Variants of a nanobody against DivIVA

Our target is the cell division protein DivIVA from Aneurinibacillus: MSKKYFTVAEANQLLPMIREEIAALQQIRNEFRQKYLELTTYKKRHVQQAALDTQEEYIFKLESSMEFLEIQAKMHVNNIRNQGAQLKEIEPGLVDFPTIINGEEALLCWREGEEKITHYHGLYDGFAGRKKLE

Our starting nanobody, numbered sequentially rather than by an antibody scheme, is: EVQLLESGGGEVQPGGSLRLSCAASGFTISSYSMSWYRQAPGKQREWVSVIGILGNTGYAESVKGRFTISRDNAKNTLYLQMSSLRAEDTAVYYCTSEKYVLFYPPDDQDYWGQGTLVTVKP

Predicted starting complex, target first:
């Protein structure tokens, strides 16, 4: 079945939700990186020791926390995708919206920090090839 | 070669139950996060549920409390127990294997099955 095509107004109406999802993804990524560093540092310090119950529980707790963060990230990514938007980058946030311009498929393009959608590009042009809307 | 084969779909009345299976070959499912997705007619594919390597699970809000994801590592098979089915659950259901999505675009290609159709009749 055909995908959704957005008007500029429809895409702009989604930006508040998209900003929230991207902010959450950025926070999750930072937390994941901190826990990953904690885990690798702990394993390096204890590589020669026999596994103790407390060490195994600590490692499991860290690994479980990291897996939970990945699951949360998937939820946020899918909240964006379920609207028909295409998440291209998390930092800075970069989101494309399928659209039709002059009878041809194109992508409305929004970058985190922009108040509203002001650019578009062709399906294969990417961010670097984006053009201003009038 | 990696293959995922979904089964267990069919027609069911509202409020009914179905159990979907996804048999994996070519890899060991316990080493991957495994997910269910669905695609209803006229809609984009949407995520349904995930079970992580360590057994933590996640669910889309629309199915939370009604669907349960699980796996049997000995049979190398992923399951989705669906209950309290509604007309809105009518879709082709797909299983997937994934590693992480945190640092990559969400449209990165994962392994996908061919799907199994679930129809909830009025």
């Amino acid at each position: 079945m055909s995908k959704k095509y957005f008007t500029v107004a429809e895409a702009n109406q989604l930006l508040p939700m998209i900003r929230e999802e991207i902010a959450a993804l950025q926070q999750i990524r930072n937390e994941f990186r901190q826990k990953y560093l904690e885990l690798t540092t702990y394993k390096k310090r204890h590589v020669q020791q026999a596994a103790l119950d407390t060490q195994e529980e600590y490692i499991f707790k860290l690994e479980s926390s990291m897996e939970f963060l990945e699951i949360q990230a998937k939820m946020h990514v899918n909240n964006i995708r379920n609207q028909g938007a295409q998440l291209k980058e998390i930092e800075p946030g970069l989101v494309d919206f399928p659209t039709i311009i002059n009878g041809e498929e194109a992508l409305l393009c929004w970058r985190e920090g922009e108040e509203k959608i002001t650019h578009y590009h062709g399906l294969y042009d990417g961010f670097a090839g984006r053009k201003k809307l009038e | 070669e990696v293959q995922l084969l979904e089964s267990g779909g069919g027609e069911v009345q509202p409020g009914g139950s179905l159990r979907l299976s996804c048999a994996a070959s070519g890899f060991t499912i316990s080493s991957y996060s495994m997910s269910w997705y669905r695609q209803a007619p006229g809609k984009q594919r949407e995520w349904v549920s995930v079970i992580g390597i360590l057994g933590n699970t996640g669910y889309a809000e629309s199915v939370k409390g009604r669907f349960t994801i699980s796996r049997d590592n000995a049979k190398n098979t992923l399951y989705l127990q669906m209950s309290s089915l509604r007309a809105e659950d009518t879709a082709v259901y797909y299983c997937t294997s994934e590693k992480y999505v945190l640092f990559y675009p969400p449209d990165d290609q994962d392994y996908w099955g061919q799907g199994t159709l679930v129809t909830v009749k009025p």

Every structure and outcome here is a computed prediction, and none has been measured.

We begin with G52K in the nanobody's CDR2, where the glycine just grazes target E67. This design scores far below the start, which remains the current lead. No reliable binding pose emerges, perhaps because a long lysine cannot fit where the loop approaches the target helix.

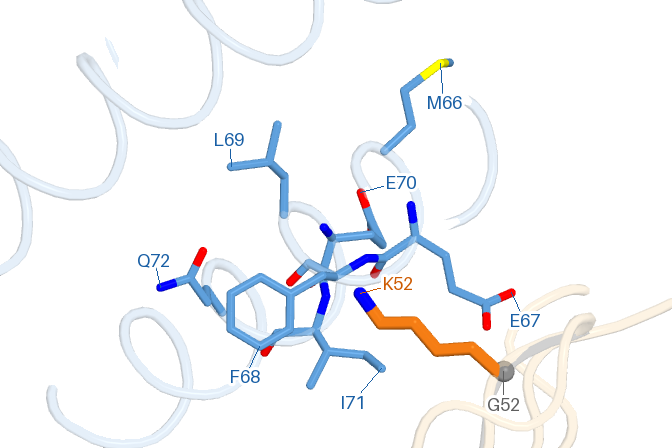
G52K is overlaid on the earlier pose near target E67 and I71, with the old residue in gray, the new one in orange and the target in blue. In every panel, a dashed line is a polar contact in that particular model; some don't hold up in repeat predictions, and the text doesn't count them.

In CDR1, S35W replaces a serine that lightly touches target K74. The design is predicted to bind more weakly than the current lead. It cannot be placed on the target with confidence, so we can only infer that tryptophan is too bulky here.

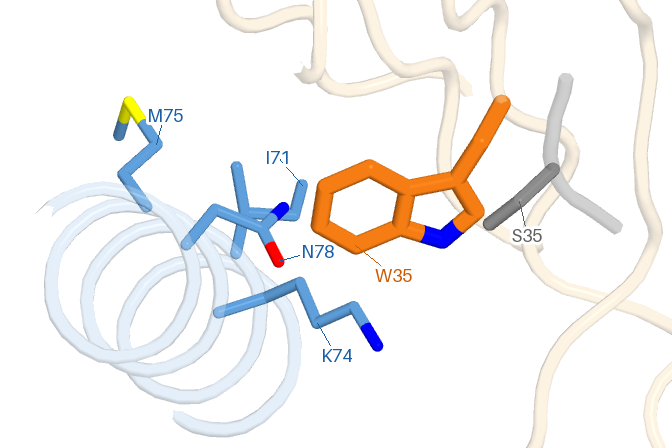
S35W is shown with target I71, K74, M75 and N78.

Over in CDR3, F103Q replaces a phenylalanine that rests against target F32. The modelled interaction gets stronger, and this design becomes the current lead. Glutamine still meets F32, while the binder's framework adds contacts from Q44 to target Q83 and from R45 to target M1. The F32 contact seems not to need an aromatic partner, and a slimmer side chain may let the nanobody settle more comfortably.

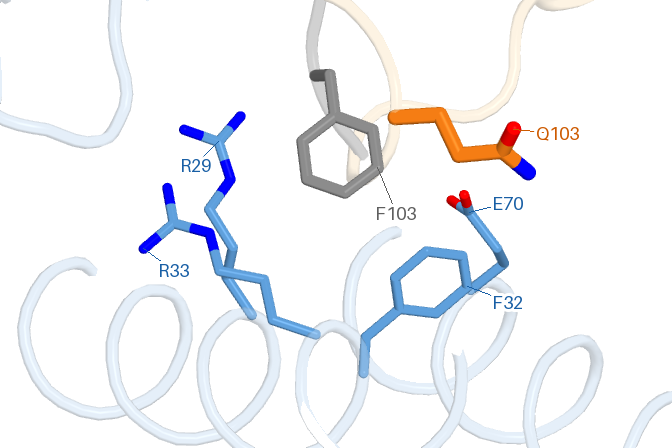
F103Q appears beside target R29, F32, R33 and E70.

Now take two CDR2 changes together, L54H and N56K. The leucine lies against target E63 and E67, and the asparagine hydrogen-bonds to E67 and touches target F68. The pair is expected to reduce affinity sharply, and no dependable pose is found. Lysine might seem a natural partner for this acidic helix, but close packing and hydrogen bonds may matter more. We cannot say which change is responsible.

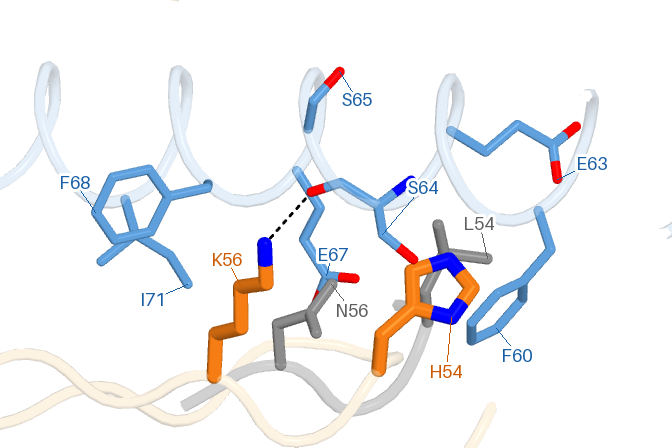
L54H and N56K are shown with target E63, S64, E67 and F68.

P106L changes a CDR3 proline that sits against L87 and K88 on a target strand. This design is predicted to bind more tightly, so P106L joins F103Q in the current lead. Leucine keeps those contacts and extends to target E89 and I90, and binder D110 gains a salt bridge to target K74. The longer hydrophobic side chain probably covers the strand better, and removing proline may also relax the loop.

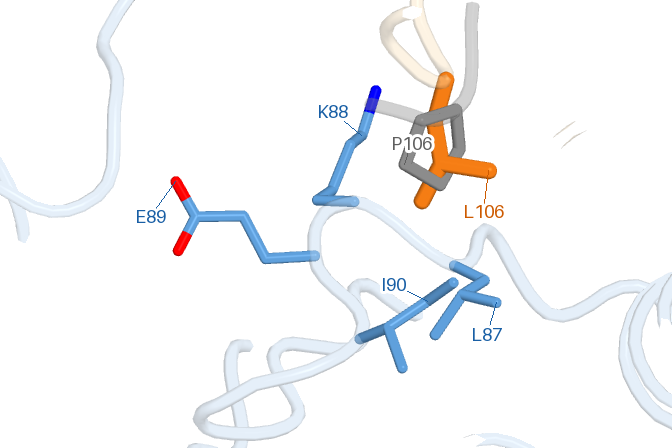
P106L is drawn alongside target L87, K88, E89 and I90.

Next comes L54R in CDR2 with Y100H in CDR3. The leucine contacts target E63, S64 and E67, while the tyrosine leans on target E67 and E70 and hydrogen-bonds to E67. The design scores far below the current lead. It has no trustworthy pose to inspect, though disturbing both loops along the same helix is a plausible cause.

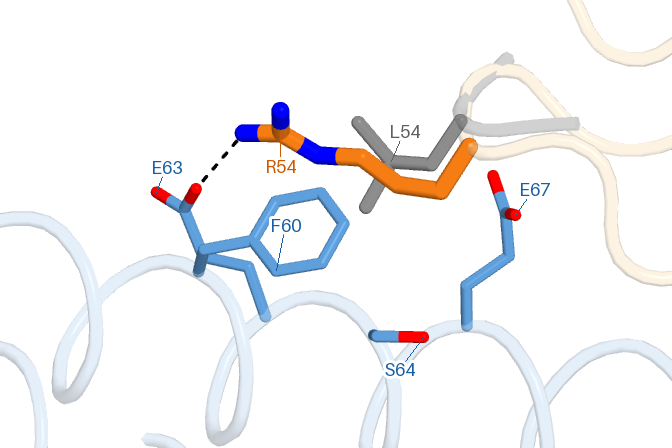
L54R, from the paired design, is shown with target F60, E63, S64 and E67.

What about L54R alone, replacing that same leucine against target E63, S64 and E67? It is predicted to diminish binding relative to the current lead, though less severely than the pair. Arginine keeps those neighbors and adds a salt bridge to E63. Elsewhere, however, binder Y37 loses its hydrogen bond to target N78, and binder D110 its salt bridge to target K74. A new charge pair apparently does not make up for leucine's fit. The comparison also suggests that Y100H added to the damage in the paired design.

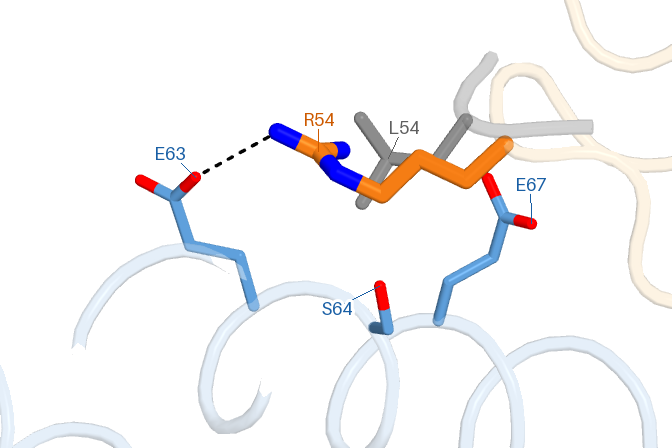
L54R alone appears with target E63, S64 and E67.

Consider G55R in CDR2 with L106I in CDR3. The glycine makes a backbone hydrogen bond to target E67, and the leucine spans target L87 through I90. Predicted binding is about the same, and the current lead stays as it is. Arginine only brushes E67, without the backbone bond, and isoleucine retains just the hydrophobic partners, L87 and I90. Those may be enough, although the two changes could also be offsetting each other.

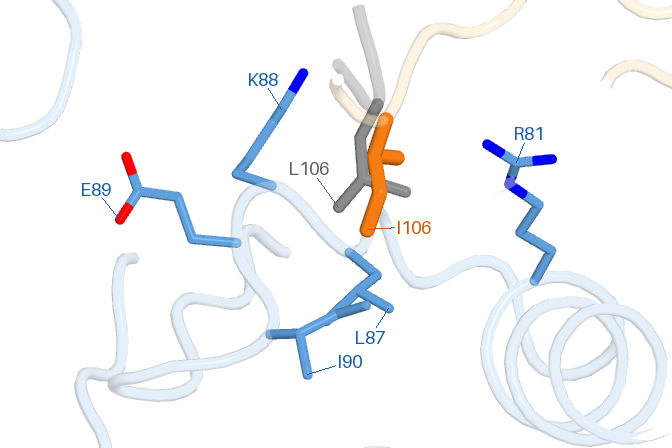
L106I is shown near target R81 and L87 through I90.

Another pairing is G55Y with Q103L. Again the glycine bonds through its backbone to target E67, while the glutamine touches target F32 and hydrogen-bonds to target E70. Together they are expected to enhance affinity, and both enter the current lead. Tyrosine makes only glancing contact with E67, and leucine stays against F32 without the bonds to E70. Binder Y100 now reaches F32 too, and binder N56 bonds to target S64. Better hydrophobic cover around F32 may outweigh the lost polar contacts, but neither change can take the credit alone.

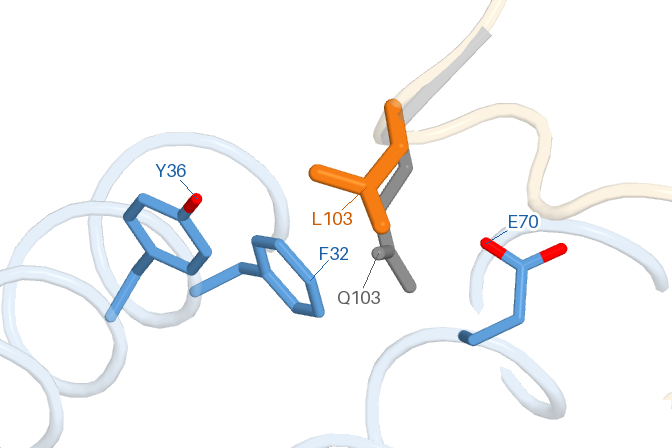
Q103L is drawn with target F32, Y36 and E70.

Back in CDR2, G52E and G58P replace two glycines that skim target E67 and I71, respectively. This design scores far below the current lead and yields no convincing pose. Glutamate may crowd the helix and repel E67, while proline could distort the binder's backbone. Both designs with a long side chain at position 52 fare badly, which hints at limited room, but here the two changes cannot be separated.

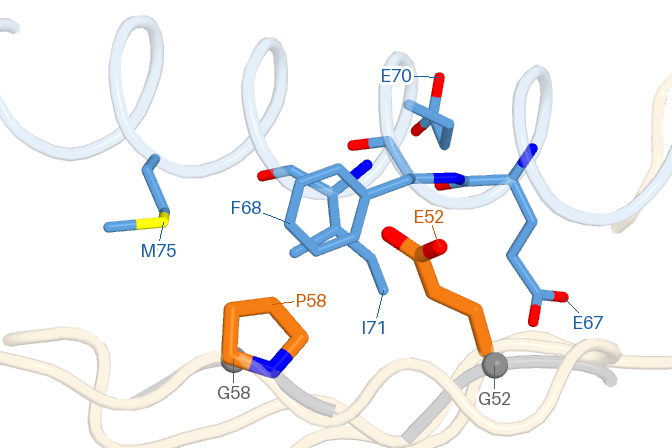
G52E and G58P are overlaid on the earlier pose beside target E67, F68, E70, I71 and M75.

Within CDR3, L103F and L106K replace the leucine on target F32 and the leucine along target L87 through I90. The modelled interaction gets weaker. Phenylalanine touches target R29 as well as F32, but lysine keeps only target K88, a residue of like charge. Lost packing on the strand is a likely cost, and phenylalanine, which earlier scored below glutamine here, may contribute.

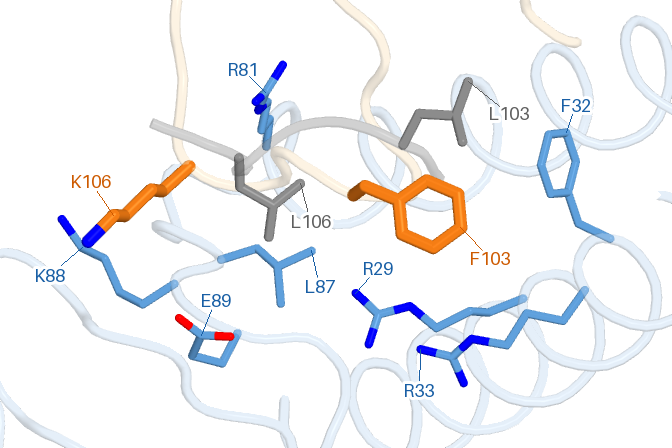
L103F and L106K are shown with target R29, F32, L87, K88 and E89.

Y100N swaps out the CDR3 tyrosine that lies against target F32 and E70. The design is predicted to bind more weakly than the current lead. Asparagine still touches E70 but no longer reaches F32, and neighboring binder V101 loses its backbone hydrogen bond to E70. The large ring probably bridges the two target residues and helps hold the loop in place.

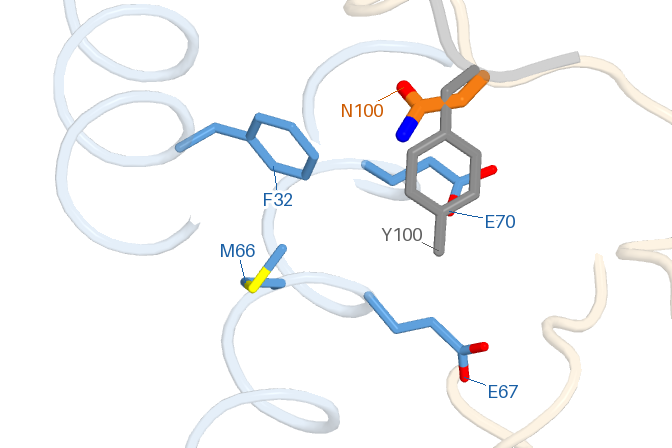
Y100N appears with target F32, M66, E67 and E70.

Now look at E98Q with L102W, both in CDR3. The glutamate forms a salt bridge with target K74. The leucine nestles among target I28, R29, F32, L69, E70 and A73, with a backbone hydrogen bond to E70. The pair is predicted to diminish binding greatly. Glutamine loses the salt bridge, and tryptophan leaves the leucine's pocket to lie against target I90, while binder Y100 comes away from F32 and E70. Tryptophan may simply be too large for the pocket, though the lost charge could share the blame.

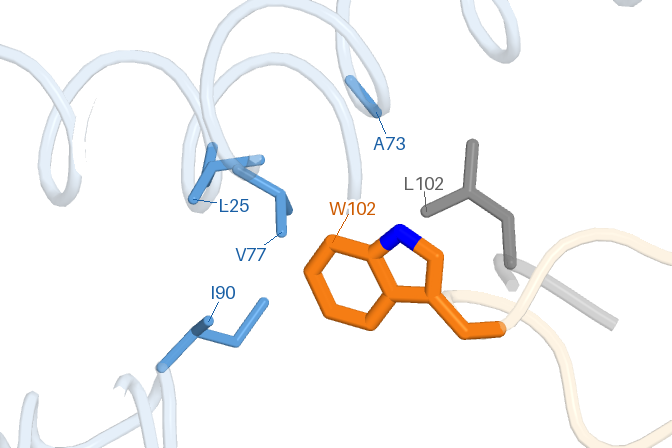
L102W is shown near target L25, A73, V77 and I90, with the earlier binder overlaid on the new pose.

L106E puts a glutamate in place of the leucine covering target L87 through I90. This change is expected to reduce affinity. The glutamate gives up all of that packing and merely grazes target R81. A charged side chain probably suits L87 and I90 poorly, and target E89 may repel this one. Lysine also lost most of these contacts, so neither charge looks like a substitute for a hydrophobic group.

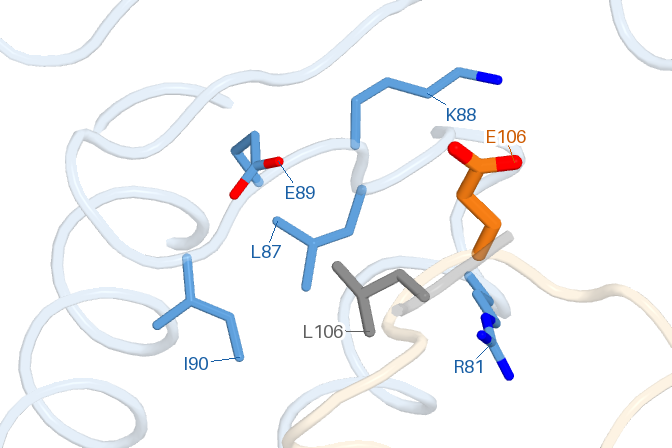
L106E is drawn with target R81 and L87 through I90.

L102V shortens the leucine in the pocket lined by target I28, R29, F32, L69, E70 and A73. The modelled interaction gets much weaker. Valine keeps the backbone bond to E70, but its packing shrinks to F32 alone. Being hydrophobic is apparently not enough, and valine probably lacks the reach to fill this space.

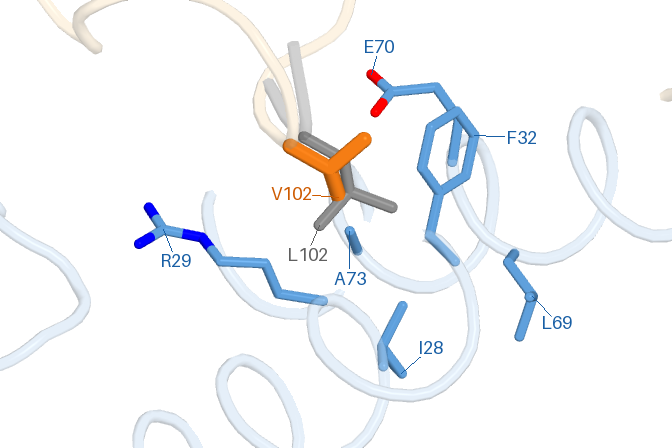
L102V appears with target I28, R29, F32, L69, E70 and A73.

With L102Q, the same leucine, between target F32, L69 and their neighbors, becomes a glutamine. The design scores far below the current lead. Glutamine has only a faint contact with target E70, the whole nanobody shifts its pose, and binder Y100 loses touch with F32. Burying a polar amide in this largely hydrophobic pocket is likely too costly, leaving the loop without its anchor.

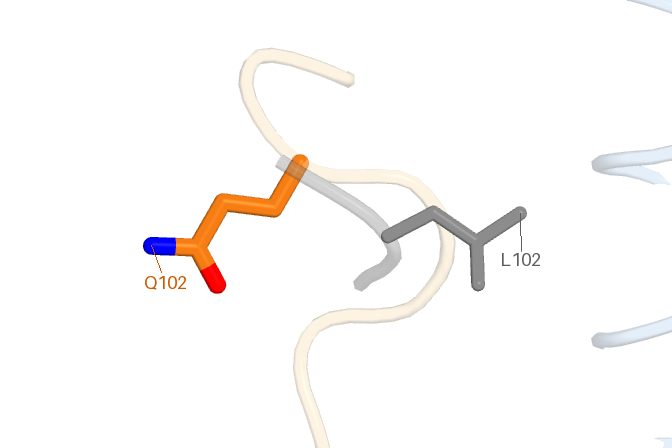
L102Q is shown with the earlier binder overlaid on the new pose, and no target residue is near enough to be drawn.

How about L102I, which exchanges that leucine for its isomer in the pocket around target I28, F32 and L69? It is predicted to bind far more weakly. Isoleucine keeps most of the packing and adds a backbone hydrogen bond to target R29, but it no longer touches I28. The contacts do not fully explain so large a drop. Branching closer to the backbone may spoil the fit, and every replacement at this position has lost I28.

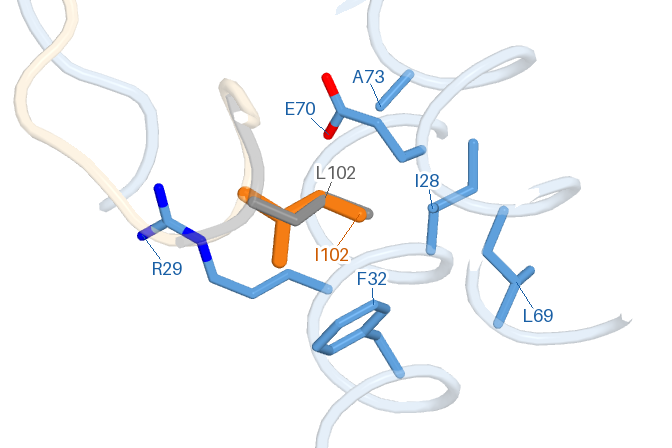
L102I is drawn with target I28, R29, F32, L69, E70 and A73.

In CDR2, L54Q replaces the leucine resting on target E63, S64 and E67. It is expected to reduce affinity substantially. Glutamine keeps those contacts and the backbone bond to E67, and even reaches target F60, while binder Y37 loses its hydrogen bond to target N78. These contacts say little about the size of the effect. As with arginine, a polar side chain may cover the nonpolar parts of the glutamates less well than leucine does.

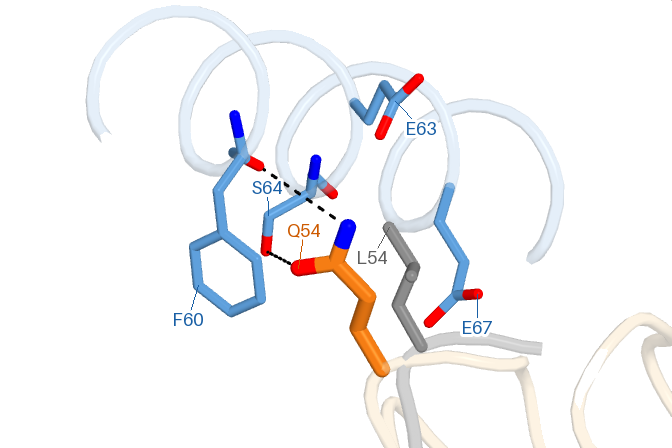
L54Q appears beside target F60, E63, S64 and E67.

The best design overall is therefore the one carrying G55Y, F103L and P106L relative to the start, with position 103 having passed through glutamine. It scores far above the starting nanobody, and its interface is predicted with confidence. Its sequence is: EVQLLESGGGEVQPGGSLRLSCAASGFTISSYSMSWYRQAPGKQREWVSVIGILYNTGYAESVKGRFTISRDNAKNTLYLQMSSLRAEDTAVYYCTSEKYVLLYPLDDQDYWGQGTLVTVKP

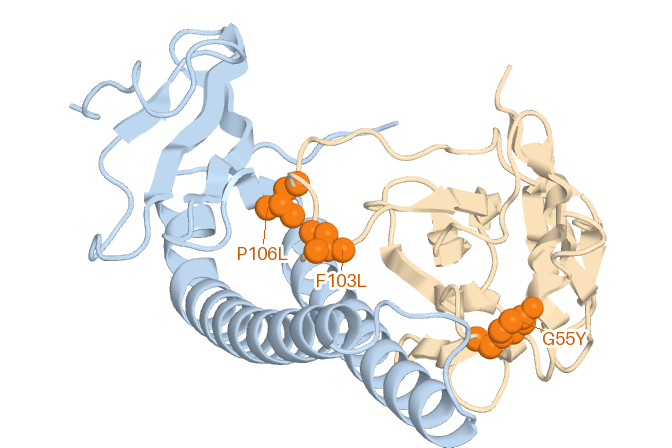
The whole complex is shown with the target in pale blue, the binder in pale orange and the side chains that differ from the start as orange spheres.

So what does this target want from a binder? Above all, the predictions favor leucine at binder position 102, filling the pocket around target I28, F32, L69 and A73. Shorter, polar and differently branched side chains all fare much worse, as does the paired design with tryptophan. Nearby, they favor tyrosine at 100 to span target F32 and E70, and leucine or glutamine over phenylalanine at 103. At 106 they favor an aliphatic side chain against target L87 and I90, meaning leucine or possibly isoleucine, and no charge.

In CDR2, the predictions favor leucine at 54 over polar or charged replacements, even one that forms a salt bridge. Position 55 tolerates large side chains, whereas glycine at 52, like serine at 35 in CDR1, seems best left small. The best design also keeps binder N56 bonded to target S64 and E67, binder E98 paired with target K74, and glycine at 58, though these were changed only in pairs. Its framework residues Y37 and W47 meet target N78 and were never varied. The predictions thus favor well-fitted hydrophobic side chains among these polar contacts, and argue against adding bulk at tight spots or a positive charge merely because the target helix is acidic.